Redesigning a nanobody against a PhnB-like domain-containing protein

The nanobody covers a patch of strands, with an adjoining helix and loops, on its target, a PhnB-like domain-containing protein. Methionines, histidines and other aromatic side chains make up much of this surface.

Target sequence: MAPLLNPYLNFDGNAREAMEYYKEVFGGDLNLHTFGEMGGGAGQEYADKIMHGMLTTPDGFTIMGSDGPPGMEYASGNNFAVSLSGEEEDTLRRYWEKLSDGGQVSVPLERQMWGDVFGMCTDRFGVPWMVNISTPQG

Starting nanobody: EVQLVESGGGLVQTGGSLRLSCTASGSISGLVYIGWYRQVPGTQYELVAGISKGYYLIYEDSVKGRFTISRDNAKNTLYLQMNSLKPEDTGMYYCAGLNYLTNEVSWGQGTQVTVSS

This is the structural model for those sequences.
């Protein structure tokens, strides 16, 4: 079996909200499994937290995510981004609009000196994104 | 497909101990989560204890300090050591696991634990 590469996103208790948001951004099939999976017992606080979630998008990529254990510190990293790229301008602009909505734009989505349209943002859940739209023919 | 088989249940008096085992037909290291659930007849299942991502240990509050979850990857076996058992621990105990890549859930058939007064 060939290796796979996909983002795995860690959340501090709000993974359901985040993964449902990414389904709204990208579409596709979202499967969430909670720690209480077979039905939560009343009063089990972490039973509703996400043990493992998987979004498979129509464009053929995968985003996974989960909630970490209680008390784990979460810090934003500035040494990575999830990059969306391609030639499908309308699709990539729709992704950008949804990802940047409620987040922070660090580089506006605009044509750059290398010729592509490029932008960078951090979404409302703290995940850093890049979008690059290439010209189909040059 | 991973098949899970539980064993070690039985009848025990209050204050006693049992050790449950869950043996997998495939490697349990491919499971992003594996854990124990229990069901009192006529109720919903509840999480008892789990191991997430190979190292995050999770315990239901009422079993903390009494139950210990562990695994032996070489034997493809998950354990639940149950000490200081109480009548409210009575139920059918199930092992369940989630495959990281396929997102497929596997369940065992269950083993009965009965704690008498």
């Amino acid at each position: 079996m060939a290796p796979l590469l996909n983002p795995y996103l860690n959340f501090d208790g709000n993974a359901r909200e985040a993964m449902e948001y990414y389904k709204e951004v990208f579409g596709g099939d979202l499967n969430l499994h909670t720690f209480g999976e077979m039905g939560g017992g009343a009063g089990q606080e972490y039973a509703d937290k996400i043990m493992h979630g998987m979004l498979t998008t129509p464009d053929g990529f995968t985003i996974m995510g989960s909630d970490g254990p209680p008390g784990m510190e979460y810090a934003s990293g500035n040494n990575f981004a999830v990059s969306l790229s391609g030639e499908e301008e309308d699709t990539l602009r729709r992704y950008w609009e949804k990802l940047s909505d409620g987040g922070q734009v660090s580089v506006p989505l605009e044509r750059q000196m290398w010729g592509d349209v490029f932008g960078m943002c951090t979404d409302r859940f703290g995940v850093p994104w890049m979008v690059n739209i290439s010209t189909p023919q040059g | 497909e991973v098949q899970l088989v539980e064993s070690g249940g039985g009848l025990v008096q209050t204050g006693g101990s049992l050790r449950l085992s869950c043996t997998a037909s495939g490697s349990i290291s491919g499971l992003v989560y594996i854990g124990w659930y229990r069901q009192v007849p006529g109720t919903q299942y509840e999480l008892v204890a789990g191991i997430s991502k190979g190292y995050y240990l999770i315990y239901e509050d009422s079993v903390k300090g009494r139950f210990t979850i562990s695994r032996d990857n070489a034997k493809n076996t998950l354990y639940l050591q149950m000490n200081s058992l109480k009548p409210e621990d009575t139920g059918m105990y199930y092992c369940a696991g989630l495959n990281y890549l396929t997102n497929e859930v596997s369940w065992g058939q269950g083993t009965q634990v009965t704690v008498s007064s």

Numbering is sequential along each chain, not by an antibody scheme. All structures and outcomes here are computational predictions, judged at the interface rather than measured. Each trial alters the best design so far, the parent sequence, and its replacements are carried forward only where stated.

Problem: What happens when CDR2 takes serine 52 to threonine and isoleucine 58 to glutamate?

Solution: Predicted affinity is higher, and both replacements are kept. Thr52, like serine, rests on target Phe35. Position 58 leaves target Phe35 and Tyr46 to lie against Gly40 and hydrogen-bond to the Gly41 backbone, plausibly because a glycine loop leaves its amides accessible to a carboxylate. The nanobody shifts, moving its Tyr37 hydrogen bond from the backbone of target Phe35 to that of Met38.

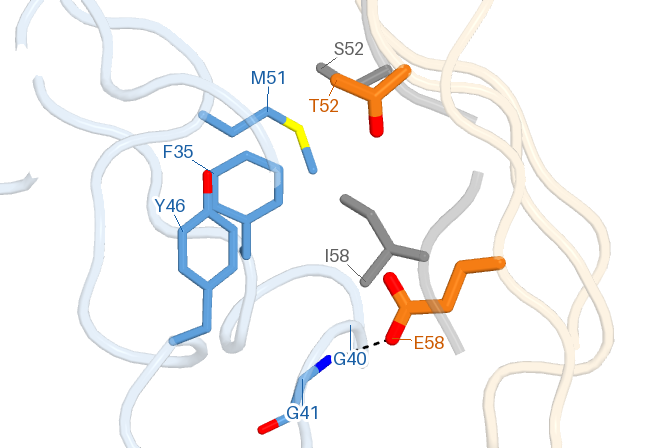
Isoleucine 58 to glutamate and serine 52 to threonine, with old side chains gray, new ones orange, and target residues including Phe35, Gly40 and Gly41 blue. Throughout, dashed lines are the polar contacts of just the one model drawn; the text goes by what most predictions agree on, which may be fewer bonds.

Problem: How do valine 32 to tyrosine, tyrosine 56 to isoleucine and glutamate 58 to leucine fare?

Solution: They underperform badly in silico, yielding no reliable placement. In the parent sequence, Val32 meets target His52 and Tyr56 covers target Pro69 and Pro70. Leucine cannot make glutamate's side-chain hydrogen bond, though any of the replacements could be responsible.

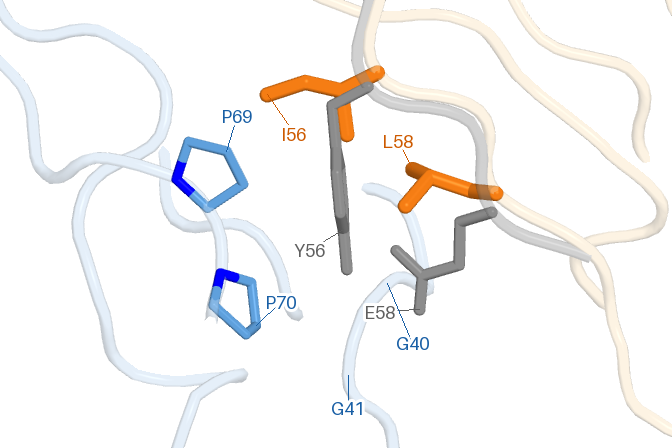
Glutamate 58 to leucine and tyrosine 56 to isoleucine, overlaid on the parent's pose near target Gly40, Gly41, Pro69 and Pro70.

Problem: What about tyrosine 33 to leucine, tyrosine 100 to glutamate and leucine 101 to methionine?

Solution: Predicted affinity is far lower, and the binding geometry is uncertain. The parent's Tyr33 touches target Met38 and Met51, while its Tyr100 sits against target Tyr8, His52 and Met64. A carboxylate may suit that largely nonpolar site poorly.

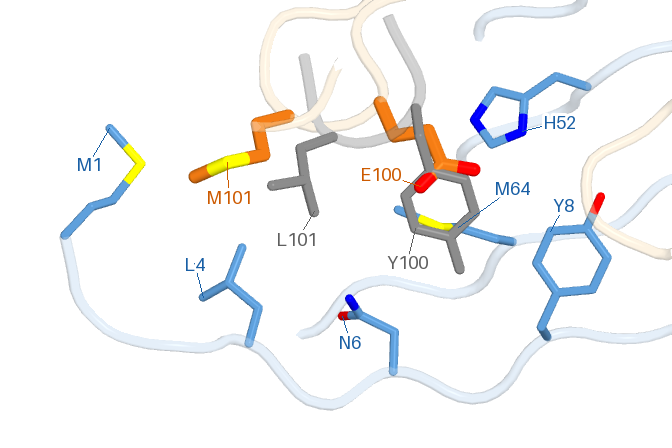
Tyrosine 100 to glutamate and leucine 101 to methionine, near target Leu4, Tyr8, His52 and Met64.

Problem: What follows from valine 32 to isoleucine with lysine 53 to histidine?

Solution: The pair greatly underperforms in silico, with no trustworthy pose to interpret. The parent's Lys53 lies along target Tyr8 and hydrogen-bonds to Ser66, a reach that histidine may lack.

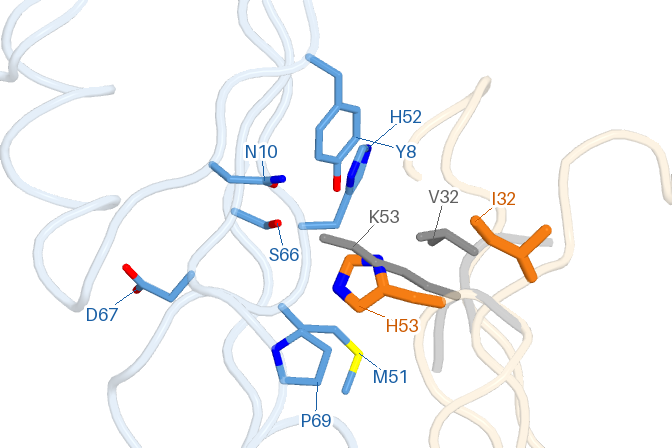
Lysine 53 to histidine and valine 32 to isoleucine, beside target Tyr8, His52 and Ser66.

Problem: How do tyrosine 56 to glycine, tyrosine 100 to methionine and valine 105 to isoleucine compare?

Solution: Predicted affinity is lower. Ile105 adds target His33 to its Met38 contact, but Gly56 has no side chain to cover the target prolines, and Met100 loses target Met64. The binder's Tyr37 also loses its hydrogen bond. These losses probably outweigh the gain.

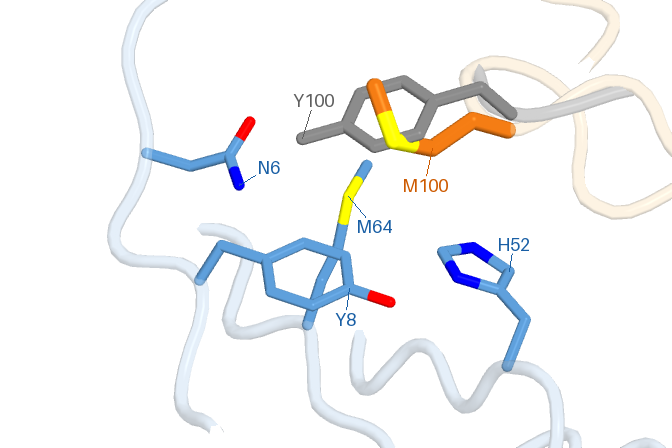
Tyrosine 100 to methionine, with target Tyr8, His52 and Met64.

Problem: What if valine 105 to isoleucine accompanies tyrosine 56 to glutamate?

Solution: This variant underperforms in silico. Ile105 reaches target His33, Glu37 and Met38, but Glu56 only grazes Pro69, and the binder's Lys53 and Tyr55 lose packing. Aromatic faces stack well on proline, so removing the ring is a likely cost.

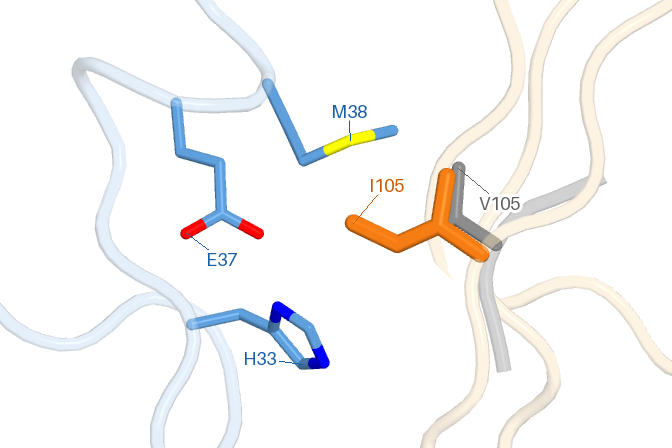
Valine 105 to isoleucine, beside target His33, Glu37 and Met38.

Problem: What comes of glutamate 58 to histidine and valine 105 to threonine?

Solution: Lower predicted affinity results. His58 finds no lasting partner, giving up the target's glycine loop. Thr105 still touches target Met38, although its hydroxyl may suit methionine less than a methyl does.

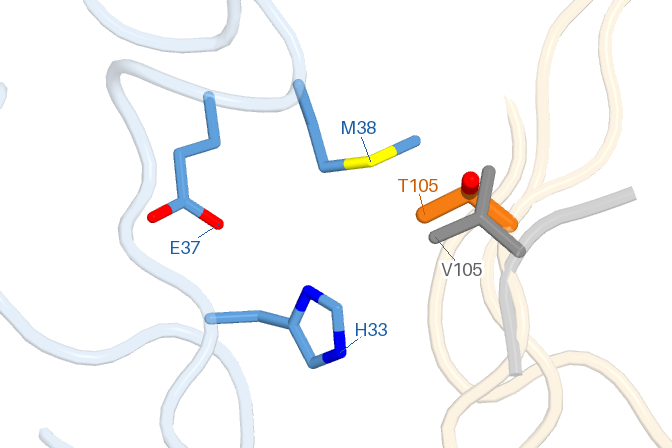
Valine 105 to threonine, beside target His33, Glu37 and Met38.

Problem: How does CDR3 respond to tyrosine 100 to lysine, leucine 101 to asparagine and valine 105 to isoleucine?

Solution: The variant outperforms in silico and becomes the parent sequence. Lys100 keeps the backbone hydrogen bond to target His52 and the packing on Tyr8, His52 and Met64, its long hydrocarbon stem apparently substituting for the ring. Asn101 settles on target Leu4, and Ile105 adds target His33. The binder's Lys53 and Glu58 gain hydrogen bonds to target Asn10 and the Ala42 backbone, respectively. No single replacement can take the credit.

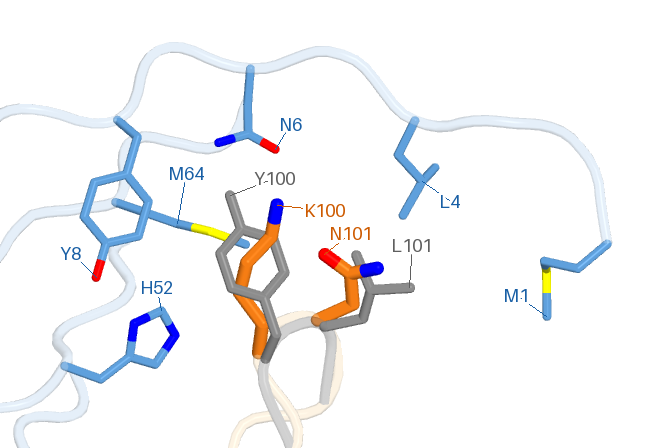
Tyrosine 100 to lysine and leucine 101 to asparagine, near target Leu4, Tyr8, His52 and Met64.

Problem: What do tyrosine 33 to tryptophan, tyrosine 56 to aspartate and glutamate 58 to glutamine do?

Solution: They leave predicted affinity much lower. Trp33 retains target Met38 and Met51, but Asp56 loses Pro70, and Gln58 no longer hydrogen-bonds to the target's Gly41 and Ala42. The CDR2 losses seem the likelier cause.

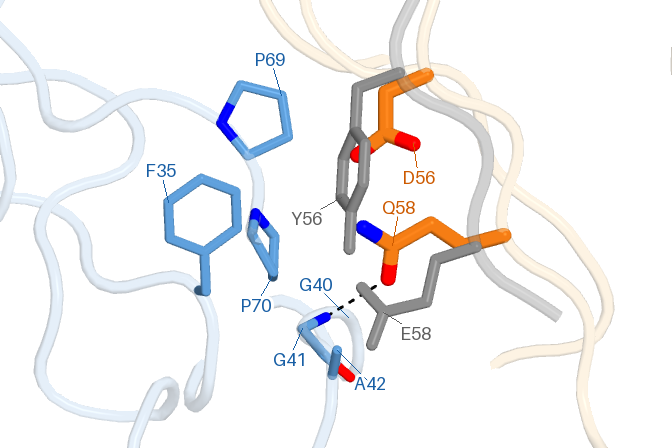
Glutamate 58 to glutamine and tyrosine 56 to aspartate, near target Gly40, Gly41, Ala42, Pro69 and Pro70.

Problem: What if tyrosine 33 to tryptophan comes with threonine 52 to lysine and tyrosine 55 to serine?

Solution: Predicted affinity is about unchanged, so the parent sequence stays. Lys52 hydrogen-bonds to target Ser66 and the backbones of Met51 and Asp67. However, the binder's Lys53 loses its own bond to Ser66, and Ser55 gives up target Pro69 and Met72. Gains and losses may cancel.

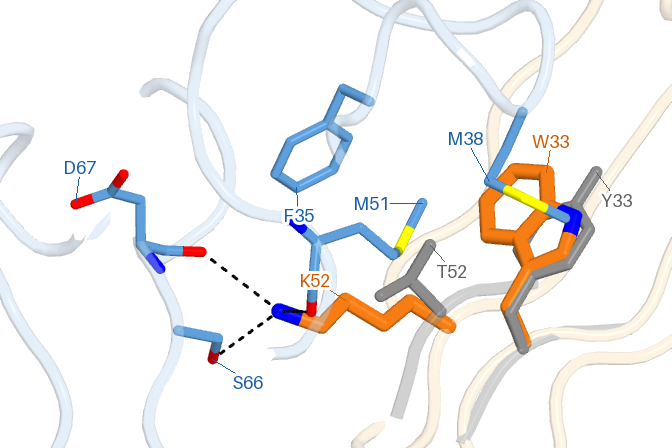
Threonine 52 to lysine and tyrosine 33 to tryptophan, with target Met38, Met51, Ser66 and Asp67.

Problem: How do valine 32 to lysine and isoleucine 105 to leucine perform?

Solution: In silico they underperform severely, and the nanobody cannot be placed with confidence. Lysine may be too long or too charged beside target His52, or leucine's different branching may fit target His33 and Met38 poorly.

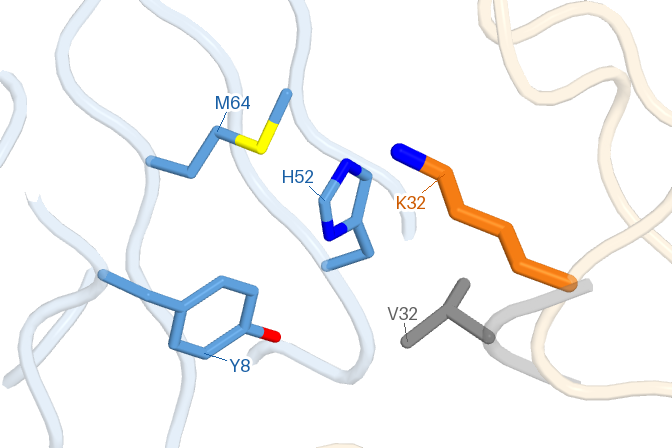
Valine 32 to lysine, near target Tyr8, His52 and Met64.

Problem: What results from tyrosine 55 to glutamine, glutamate 58 to tyrosine and leucine 98 to threonine?

Solution: Predicted affinity is lower. Tyr58 trades the target's glycine loop for Tyr46 and Pro70, Gln55 disengages, and Thr98 exchanges target His33 for Met51. The nanobody shifts and its Tyr37 bonds to target Phe35 again, suggesting that Glu58 helps hold the parent's orientation.

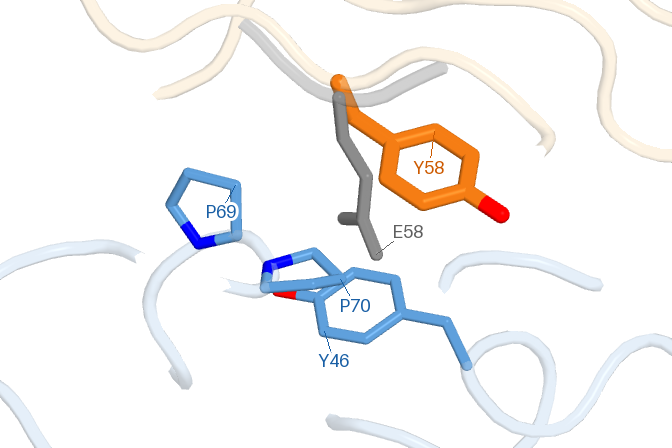
Glutamate 58 to tyrosine, with the parent superimposed on the new pose near target Tyr46, Pro69 and Pro70.

Problem: What about tyrosine 33 to phenylalanine, glycine 54 to aspartate and threonine 102 to serine?

Solution: Together they outperform the parent sequence in silico and are kept. Phe33 holds target Met38 and Met51 without a hydroxyl, Asp54 gains target Pro69, and Ser102 makes no persistent contact. The binder's Asn103 gains a hydrogen bond to target His33, while its Lys53 loses those to Asn10 and Ser66, so the contacts only partly explain the improvement.

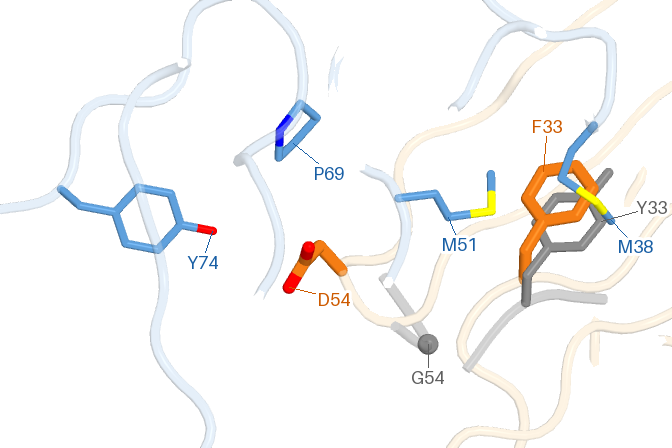
Tyrosine 33 to phenylalanine and glycine 54 to aspartate, with target Met38, Met51 and Pro69.

Problem: Where do tyrosine 56 to lysine, lysine 100 to alanine and isoleucine 105 to valine lead?

Solution: To far lower predicted affinity. Ala100 keeps the backbone hydrogen bond to target His52 but none of the packing. Lys56 loses target Pro70, and Val105 loses target His33. Thinner packing across these sites probably explains the drop.

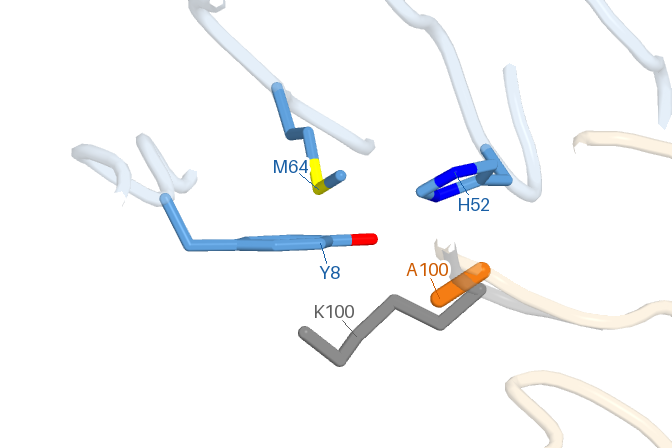
Lysine 100 to alanine, beside target Tyr8, His52 and Met64.

Problem: What is the effect of lysine 53 to phenylalanine, lysine 100 to serine and asparagine 103 to serine?

Solution: The variant underperforms in silico by a wide margin. Phe53 only brushes target Tyr8, and Ser100, like alanine, keeps just its backbone bond, apparently being too short to pack. Ser103 still bonds to target His33 but loses Met54 and the bond to the Asn31 backbone.

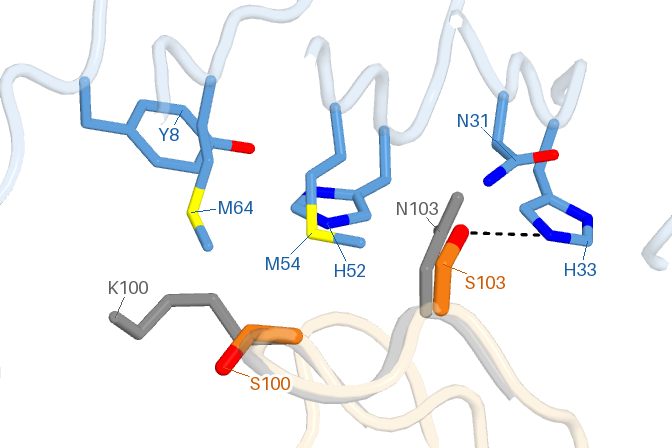
Asparagine 103 to serine and lysine 100 to serine, near target Tyr8, Asn31, His33 and His52.

The best design carries Phe33, Thr52, Asp54, Glu58, Lys100, Asn101, Ser102 and Ile105. Its predicted affinity is far higher than the starting nanobody's, and its interface is modelled with moderate confidence.

Final nanobody: EVQLVESGGGLVQTGGSLRLSCTASGSISGLVFIGWYRQVPGTQYELVAGITKDYYLEYEDSVKGRFTISRDNAKNTLYLQMNSLKPEDTGMYYCAGLNKNSNEISWGQGTQVTVSS

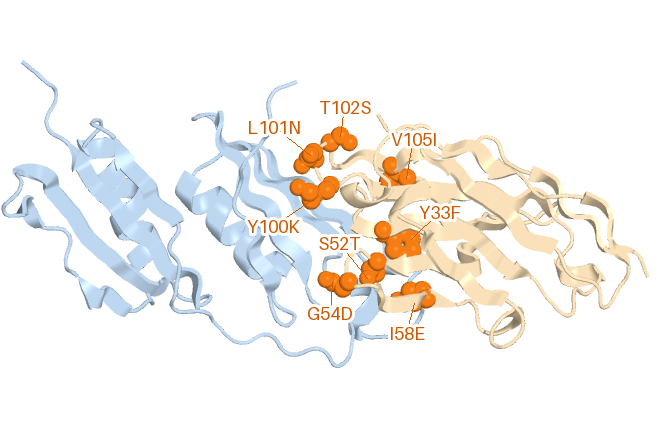
The final complex, with the target pale blue, the binder pale orange and side chains that differ from the start as orange spheres.

Against this target, the predictions favor a long side chain at binder position 100, lysine or tyrosine, spanning target Tyr8, His52 and Met64. They also favor aromatic rings at 33, against target Met38 and Met51, and at 56, over Pro69 and Pro70, with isoleucine at 105 bridging target His33 and Met38. The preferred polar partners are Glu58 by the target's glycine loop, Asn103 at target Asn31 and His33, and framework Tyr37 at the Met38 backbone.

The predictions argue against shortening binder position 100, removing the ring at 56 or replacing Glu58, and every variant altering Val32 or Lys53 fares far worse. Because the replacements come in groups, each of these preferences remains an inference.